# Minibinder design against a KaiC-like domain-containing protein

The target was a KaiC-like domain-containing protein from Halorientalis.

Target sequence: MSTTSVAAKFPGALSGLERRGGGILVVGTPDGQRRVCERLLGSGDRERLVVDTDQAQLTANCHHGATEVRARPTQAAACRAGAVMQSSTLADRVAETIDDHARGLDPSELRICLGSAASDATAARSIFFDAVLTELERVSALGHVHVPGTYDSDLVRRLEPLFDAVVEVQTQPRPQQRWHVPDHDVTTDWIGLG

Starting binder sequence: GKEELYRLLEDFRREHPEVYEKFIKPNENFLSAVYYDPGNPKAVKDGLAEVAAAIKKFGNKAAYEAFVDFLIAFQKAHREYLRAQR

Co-folded model of the target and the binder:
């Protein structure tokens, strides 16, 4: 059977995701995630959004020139005031911001960074991510979500099906990343991050 | 596809019968409607959040985690449906 290499498949898988829009889950060490965030947001003419979250300190230095969407605490507010609906309100605000900033842009010209400090998968978190990812695909934008933990953690394994790709990062022995793109049967070797 | 939804629901009922009877079964019409005819995205999000909150408040951690897994599979299928409409 053909031994089509991951090196031959990965550029096409990534290009397809950039054209269609969608979401990338970013996991691993905080410094490694920051490095990946910088690369995914990029520089130049792209429009960049950052959702202000508990993860802001992990990515703070990579947000130069990005527009910030300030989030309210979604889980805490929902639990305290009986305001079950407040978490869906943040998703609506983020989706509206995405729609506003995507007007007139080519595919993948809008880039979005989101973070979550929570260490477990909840229904509220999956509903939030799904709503945002749905909007990203509608407007052909590319977003990424930072979560704490490793690729093998229960959190990441549970969340992975929602995303088009997962990027795991290590910083030992050197900063490096590995991509998982299930729809294309791609798992790369470790790729340097500089 | 749609048969996967019913299989996931049946597995849930078998593994967590009390939670299923209290929280899933009363919402089966809503879950089926969302799967076959999603309708208003806000109403979908709000309804799913209400079911999840009720299960979480009940306190059976294993059942809540199983529901989260079901919800993620459901949401993935819903996004694939939306892709097909574009």
């Amino acid at each position: 059977m053909s031994t089509t290499s991951v090196a031959a498949k990965f550029p096409g898988a990534l290009s397809g995701l950039e054209r269609r829009g969608g979401g990338i889950l970013v996991v691993g060490t905080p410094d490694g995630q920051r490095r990946v965030c910088e690369r995914l947001l990029g520089s130049g003419d792209r429009e960049r959004l950052v959702v202000d979250t508990d993860q802001a300190q992990l990515t703070a230095n990579c947000h130069h020139g990005a527009t910030e969407v300030r989030a309210r605490p979604t889980q805490a507010a929902a639990c305290r005031a009986g305001a079950v609906m407040q978490s869906s309100t943040l998703a609506d605000r983020v989706a509206e911001t995405i729609d506003d900033h995507a007007r007139g842009l080519d595919p993948s010209e809008l880039r979005i960074c989101l973070g979550s400090a929570a260490s477990d998968a909840t229904a509220a978190r999956s509903i939030f991510f799904d709503a945002v990812l749905t909007e990203l695909e509608r407007v052909s934008a590319l977003g990424h979500v930072h979560v704490p933990g490793t690729y093998d953690s229960d959190l990441v394994r549970r969340l992975e099906p929602l995303f088009d790709a997962v990027v795991e990062v290590q910083t030992q022995p050197r900063p490096q990343q590995r991509w998982h793109v299930p729809d294309h049967d791609v798992t790369t070797d470790w790729i340097g991050l500089g | 596809g749609k048969e996967e939804l019913y299989r996931l629901l049946e597995d849930f009922r078998r593994e967590h019968p009390e939670v299923y009877e209290k929280f899933i079964k009363p919402n089966e019409n809503f879950l089926s409607a969302v799967y076959y005819d999603p309708g208003n995205p806000k109403a979908v999000k709000d309804g799913l959040a209400e079911v999840a909150a009720a299960i979480k408040k009940f306190g059976n951690k294993a059942a809540y985690e199983a529901f989260v897994d079901f919800l993620i599979a459901f949401q993935k299928a819903h996004r694939e449906y939306l892709r097909a409409q574009r």

All structures and binding outcomes here were computed, not measured.

(1) For the binder carrying L82N/R83E, predicted association with the target was disfavored relative to the parent sequence, the best design so far. On binder helix 5, L82 had only grazed target T134, and N82 made no lasting contact. R83 had formed salt bridges with target E137 and D164, whereas E83 put a negative charge beside E137. Repulsion may have contributed, though neither mutation was tested alone.

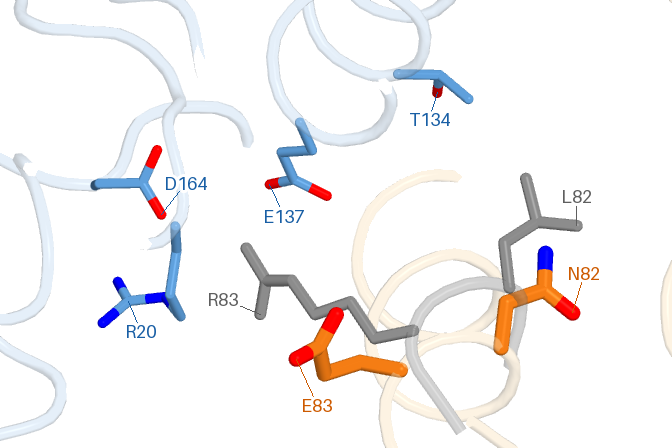
L82N/R83E near target R20, T134, E137 and D164, with old side chains gray, new ones orange and target residues blue. Here and below, any dashes link polar atoms that lie close in one sampled model; some don't hold up in repeat predictions, and the text doesn't count them.

(2) L71F/Q75R, on helix 5, was predicted to be detrimental to binding. L71 had rested on target A123 and I127, while F71 lay against S126, I127 and D130. R75 traded glutamine's hydrogen bond to target S126 for a salt bridge with D130 and a hydrogen bond to T134. The binder shifted and lost contacts through its K45, D46 and Y64, perhaps to accommodate the larger side chains.

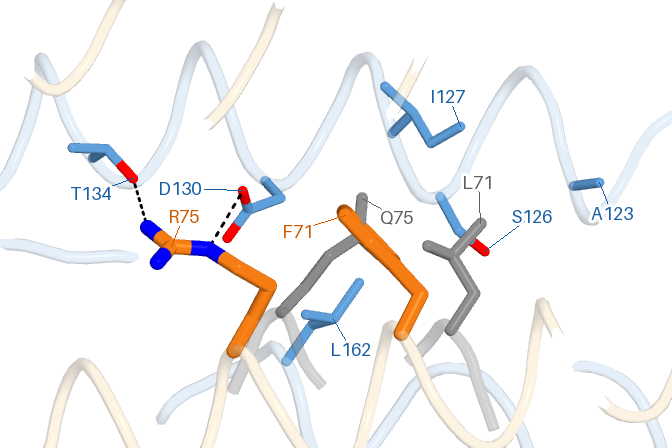
L71F/Q75R with target A123, S126, I127, D130 and T134.

(3) The I72F/K76L variant was modelled to bind far worse. On helix 5, F72 kept most of isoleucine's target neighbors but exchanged P161 for T122, and L76 touched P161 as lysine had. The salt bridge from binder K45 to target D92 and the hydrogen bond from binder Y64 to target A123 disappeared, suggesting a wider disturbance of the fit.

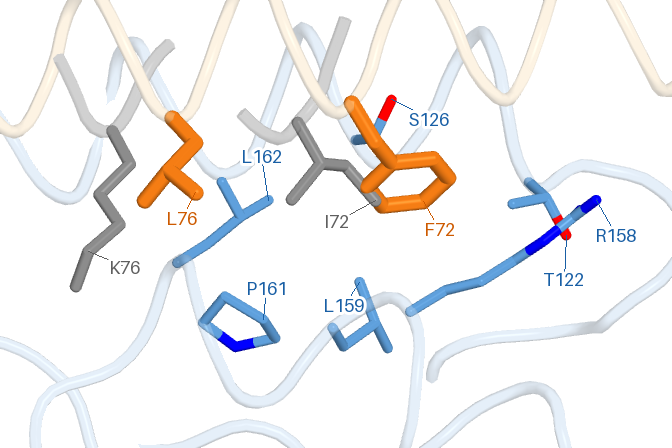
I72F/K76L with target T122, S126, R158, L159, P161 and L162.

(4) With K45Y/R79V, predicted association was strongly disfavored, and the binder could not be placed reliably. K45, on helix 4, had paired with target D92, and R79, on helix 5, with target D130, E137 and D164. Neither replacement could form these salt bridges, so both helices may have lost an anchor.

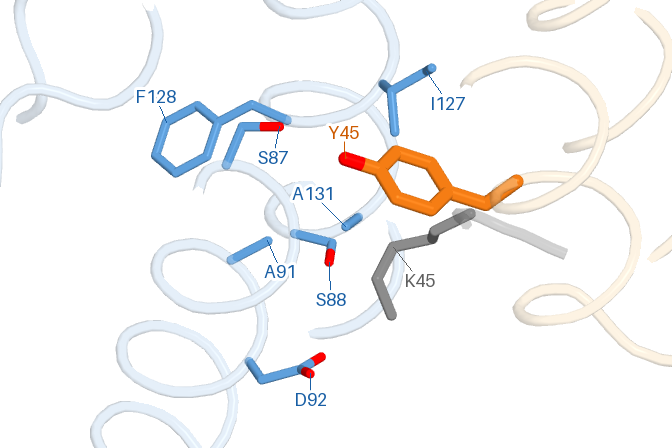
K45Y laid onto the parent's pose, with target S88, A91, D92, I127 and A131.

(5) L71H was predicted to be detrimental to binding. Histidine stayed against target A123 and I127 and added a hydrogen bond to S126. However, binder K45 left target D92 for D130 and T134, and binder D46 lost its hydrogen bond to target S88. The new polar contacts apparently did not repay this rearrangement.

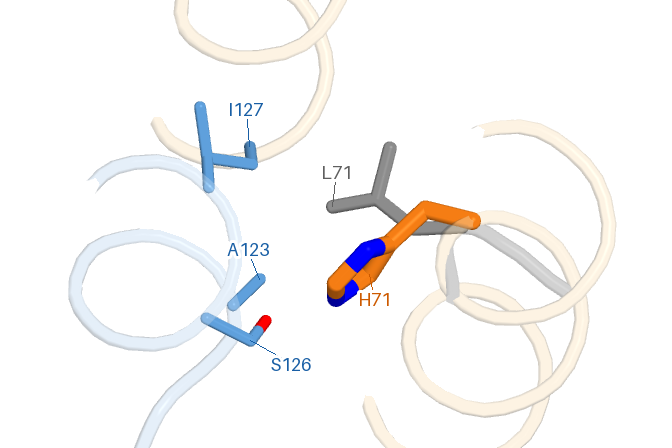
L71H with target A123, S126 and I127.

(6) The E50S variant was computed to bind about as well as the parent sequence, which was retained. Neither glutamate nor serine at this helix 4 position held a steady target contact, which probably explains the tolerance.

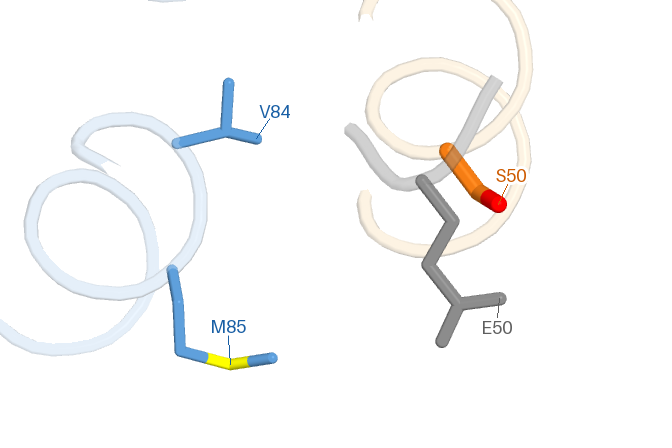
E50S with target V84 and M85.

(7) For the binder carrying L71K, predicted association was disfavored. Leucine's nonpolar contacts with target A123 and I127 gave way to a salt bridge with D130, and the binder adopted a different pose. Together with the histidine result, this suggested that the site suited an aliphatic side chain better than a polar one.

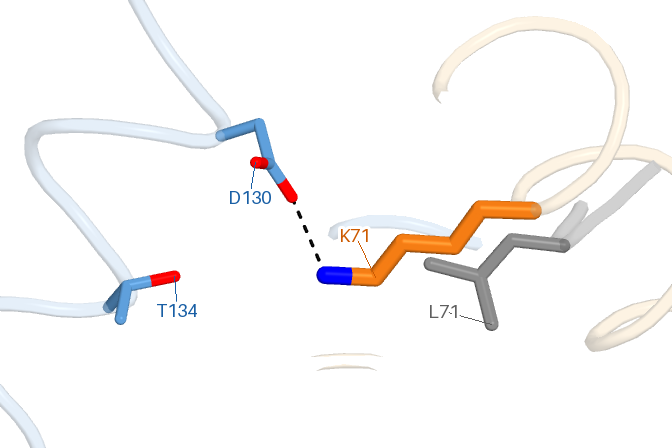
L71K with target D130 and T134, the parent laid onto the new pose.

(8) I72A/R83Y was predicted to be highly detrimental, leaving no dependable binding mode. I72 had nestled among target S126, R158, L159, P161 and L162, a space alanine would fill poorly. Tyrosine also removed the charge that R83 had offered target E137 and D164. The two effects could not be separated.

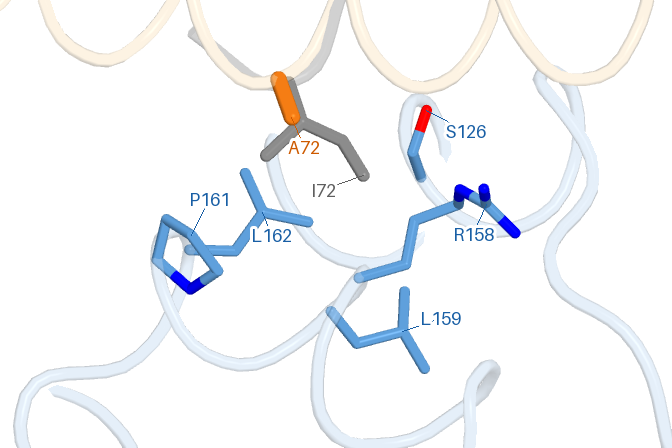
I72A laid onto the parent's pose, with target S126, R158, L159, P161 and L162.

(9) The K56L/R83L variant was modelled to bind better and became the parent sequence. On helix 4, K56 had made no lasting contact, whereas L56 lay against target R80 and A81. L83 gave up the salt bridges to target E137 and D164 and only brushed the surface, but it also removed a positive charge near target R20. Added packing, reduced repulsion or both could explain the gain.

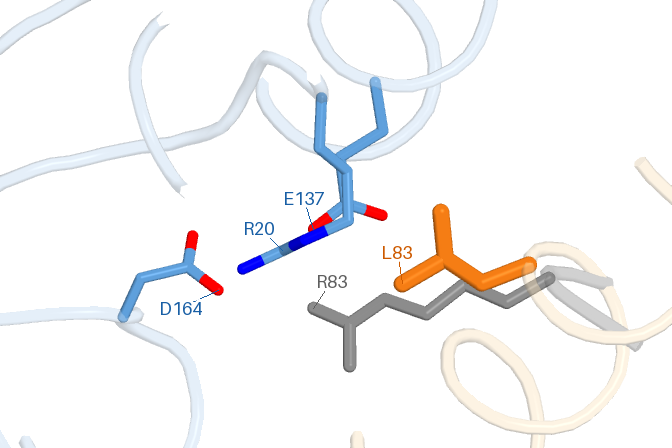
R83L with target R20, E137 and D164.

(10) With E50D, predicted association was strongly disfavored. In the new parent sequence, E50 lay against target M85, a contact the shorter aspartate did not keep. Binder K45 also lost its hydrogen bonds to target S88. Since serine had been tolerated in the earlier background, the M85 contact alone hardly explained so large a drop.

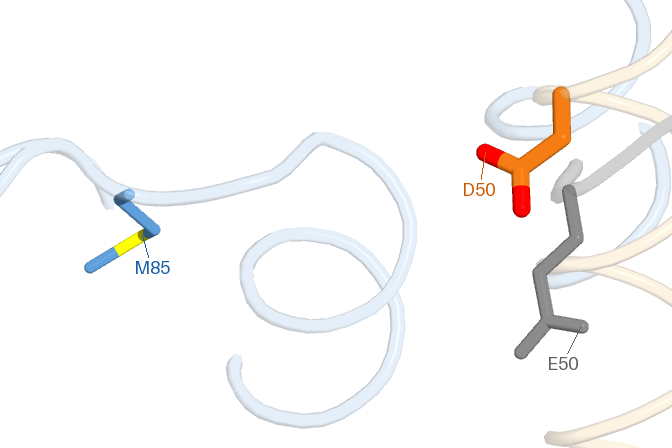
E50D with target M85.

(11) A53T/R79L was predicted to be highly detrimental, and no reliable pose emerged. A53, on helix 4, had fitted against target A81, V84 and M85, where branched threonine might be crowded. R79 had formed salt bridges with target D130 and E137 and a hydrogen bond to the L162 backbone, none of which a leucine side chain could supply. Either mutation could have been responsible.

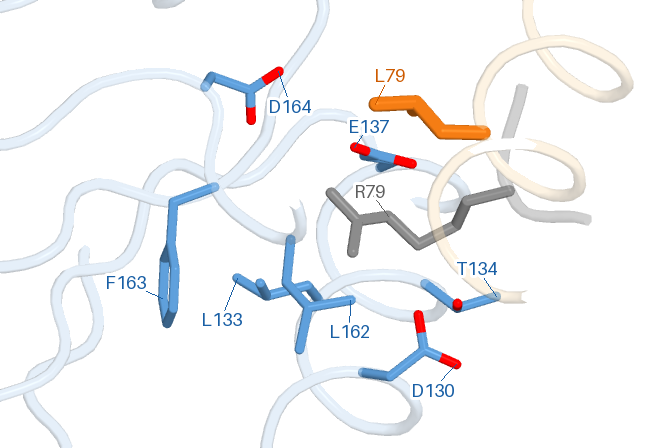
R79L laid onto the parent's pose, with target D130, L133, T134, E137 and L162.

(12) The K76E variant was computed to bind far worse, with its position on the target uncertain. K76 had only rested on target P161, so its contacts did not account for the size of the loss. One possibility is that glutamate was repelled by this acidic region of the target.

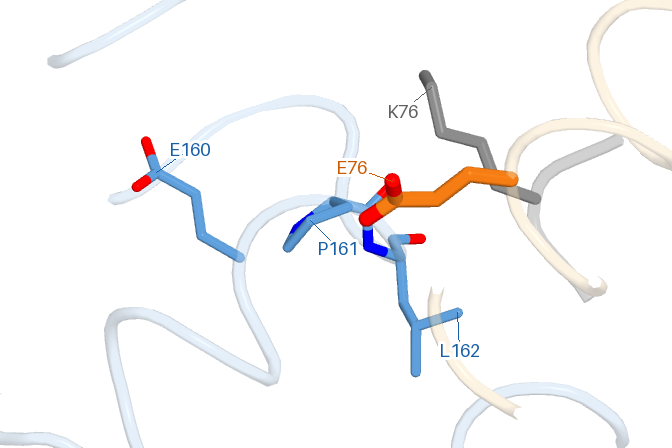
K76E laid onto the parent's pose, with target E160, P161 and L162.

(13) For the binder carrying K45I, predicted association was strongly disfavored. Lysine had hydrogen-bonded to target S88, paired with D92 and lain along A91, I127 and A131. Isoleucine kept only I127, and other helix 4 contacts fell away. The site appeared to need both lysine's long hydrocarbon stem and its charged tip.

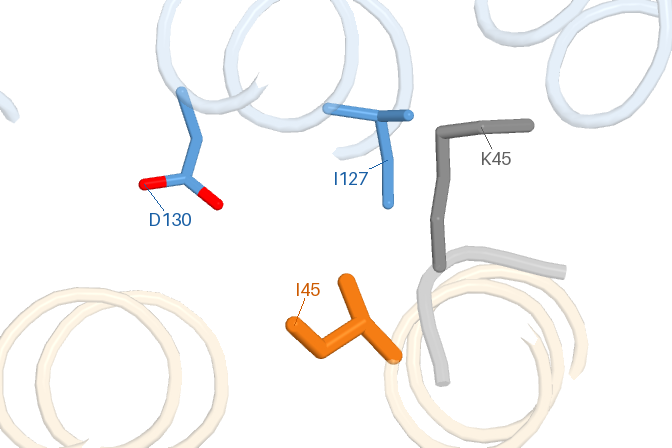
K45I with target I127 and D130, the parent laid onto the new pose.

(14) D69N was predicted to be beneficial for binding and joined K56L/R83L in the parent sequence. On helix 5, aspartate's salt bridge with target R158 became a hydrogen bond from the neutral amide. An amide may cost less to withdraw from water, but some contacts elsewhere were lost, and the contacts alone did not explain the improvement.

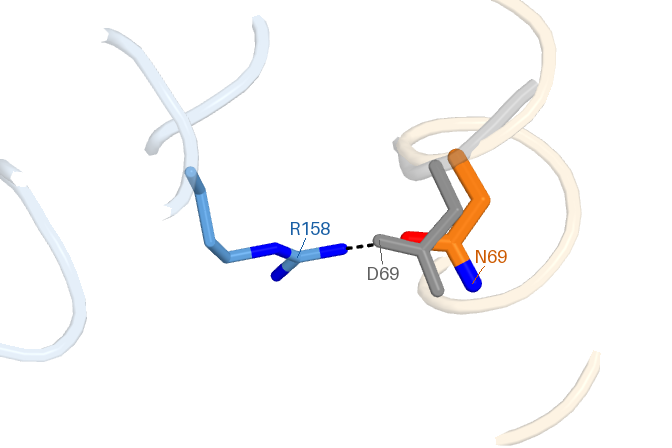
D69N with target R158.

(15) The A49S/A62E variant was modelled to bind much like the parent sequence and was not carried forward. On helix 4, A49 had touched target I127, while S49 hydrogen-bonded to target S88, plausibly an even trade. Position 62, on helix 5, had no stable target contact before or after.

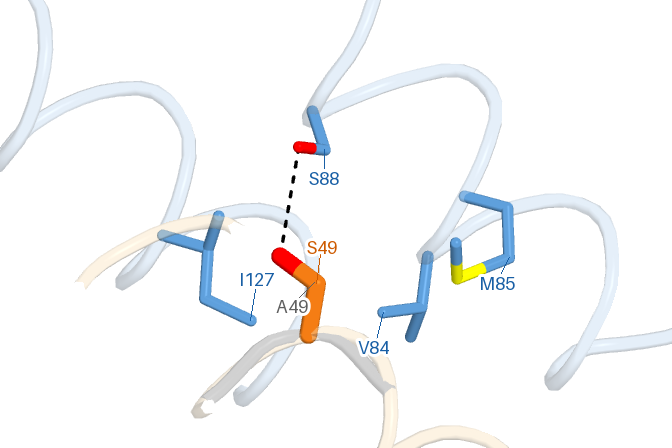
A49S with target V84, M85, S88 and I127.

(16) With V68M/L71H, predicted association was strongly disfavored. On helix 5, V68 had sat against target T122 and R158, but the longer methionine met A123 instead. H71 kept target I127 and exchanged A123 for a hydrogen bond to S126. Binder N69 and I72 both lost target R158, suggesting a less well-seated helix. L71H had already been unfavorable alone, so methionine's share was unclear.

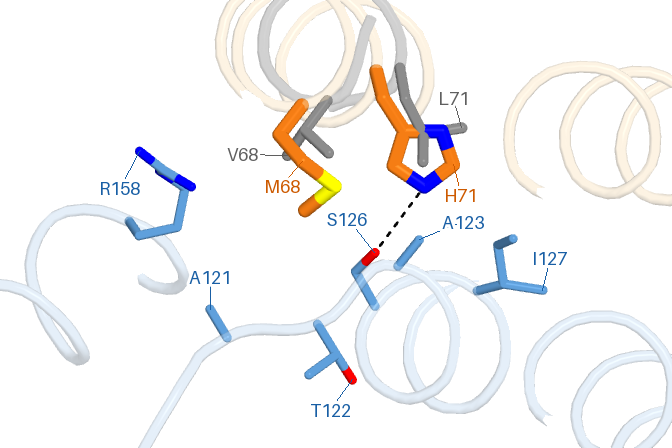
V68M/L71H with target T122, A123, S126, I127 and R158.

(17) Q75S/K76E was predicted to be highly detrimental and gave no trustworthy placement. Q75 had hydrogen-bonded to the target S126 backbone and touched D130 and L162, a span probably beyond serine. K76E, beside target P161, had caused a similar loss by itself, so little could be concluded about Q75S.

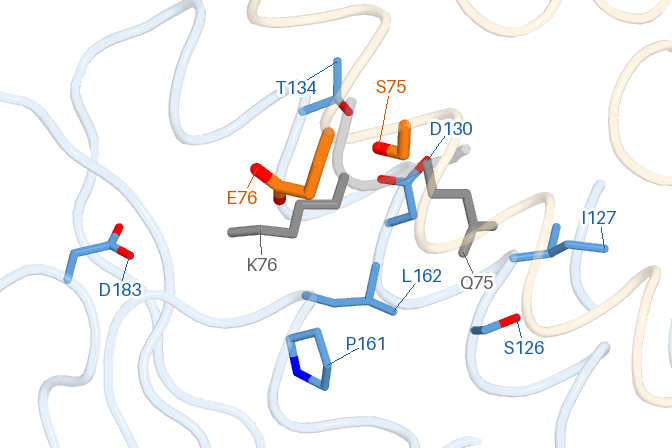
Q75S/K76E laid onto the parent's pose, with target S126, D130, P161 and L162.

(18) The Y64W variant was computed to bind worse. On helix 5, tyrosine had hydrogen-bonded to the backbone of target T122 and A123. Tryptophan still lay against A123 but made neither bond, suggesting that the hydroxyl mattered. A new contact between binder K57 and target A81 did not compensate.

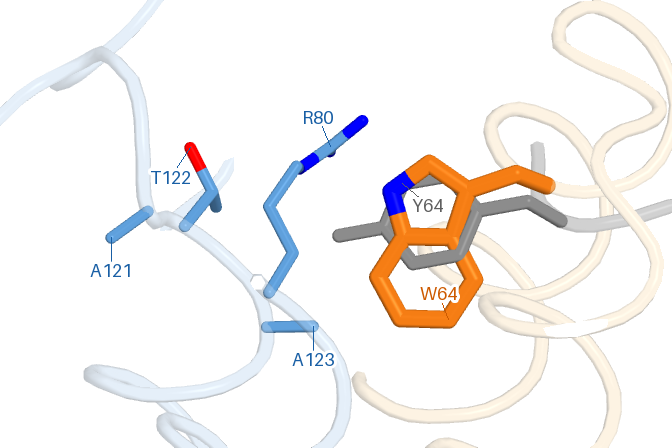
Y64W with target R80, A121, T122 and A123.

The best design carried K56L/D69N/R83L. It was predicted to bind far better than the starting binder, with a confidently modelled interface.

Final binder sequence: GKEELYRLLEDFRREHPEVYEKFIKPNENFLSAVYYDPGNPKAVKDGLAEVAAAILKFGNKAAYEAFVNFLIAFQKAHREYLLAQR

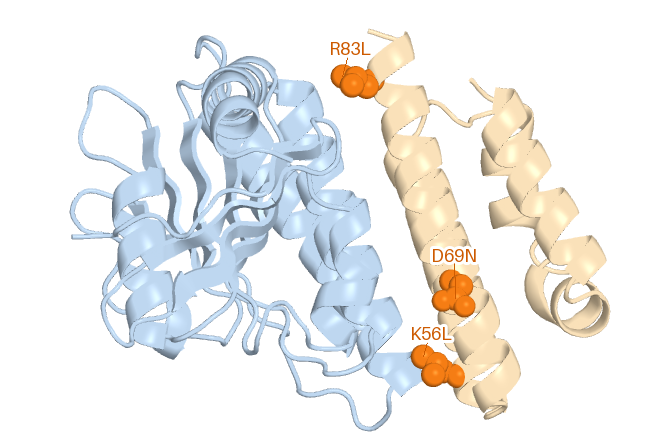
The final complex, with the target pale blue, the binder pale orange and the side chains of K56L/D69N/R83L as orange spheres.

For this target, the predictions favored an interface built on binder helices 4 and 5, each with a long, positively charged anchor. K45 reached target S88 and D92, and R79 reached target E137 and the L162 backbone, although R79 was never mutated alone. Medium-sized aliphatic side chains suited the middle of the interface: V68 on target T122 and R158, L71 on A123 and I127, and I72 on R158, P161 and L162. Neutral hydrogen-bonding residues surrounded them, with Y64 at the target T122 and A123 backbone, N69 at R158 and Q75 at S126. Leucines at binder positions 56 and 83 were favored as a pair.

The predictions argued against polar or charged residues at binder position 71, isoleucine at 45, tryptophan at 64, glutamate at 76 and aspartate at 50. Glutamate at 83 and a larger or smaller residue at 72 also appeared in disfavored variants, but only alongside other mutations. A new salt bridge or hydrogen bond brought no predicted gain when the binder shifted or its existing anchors were displaced.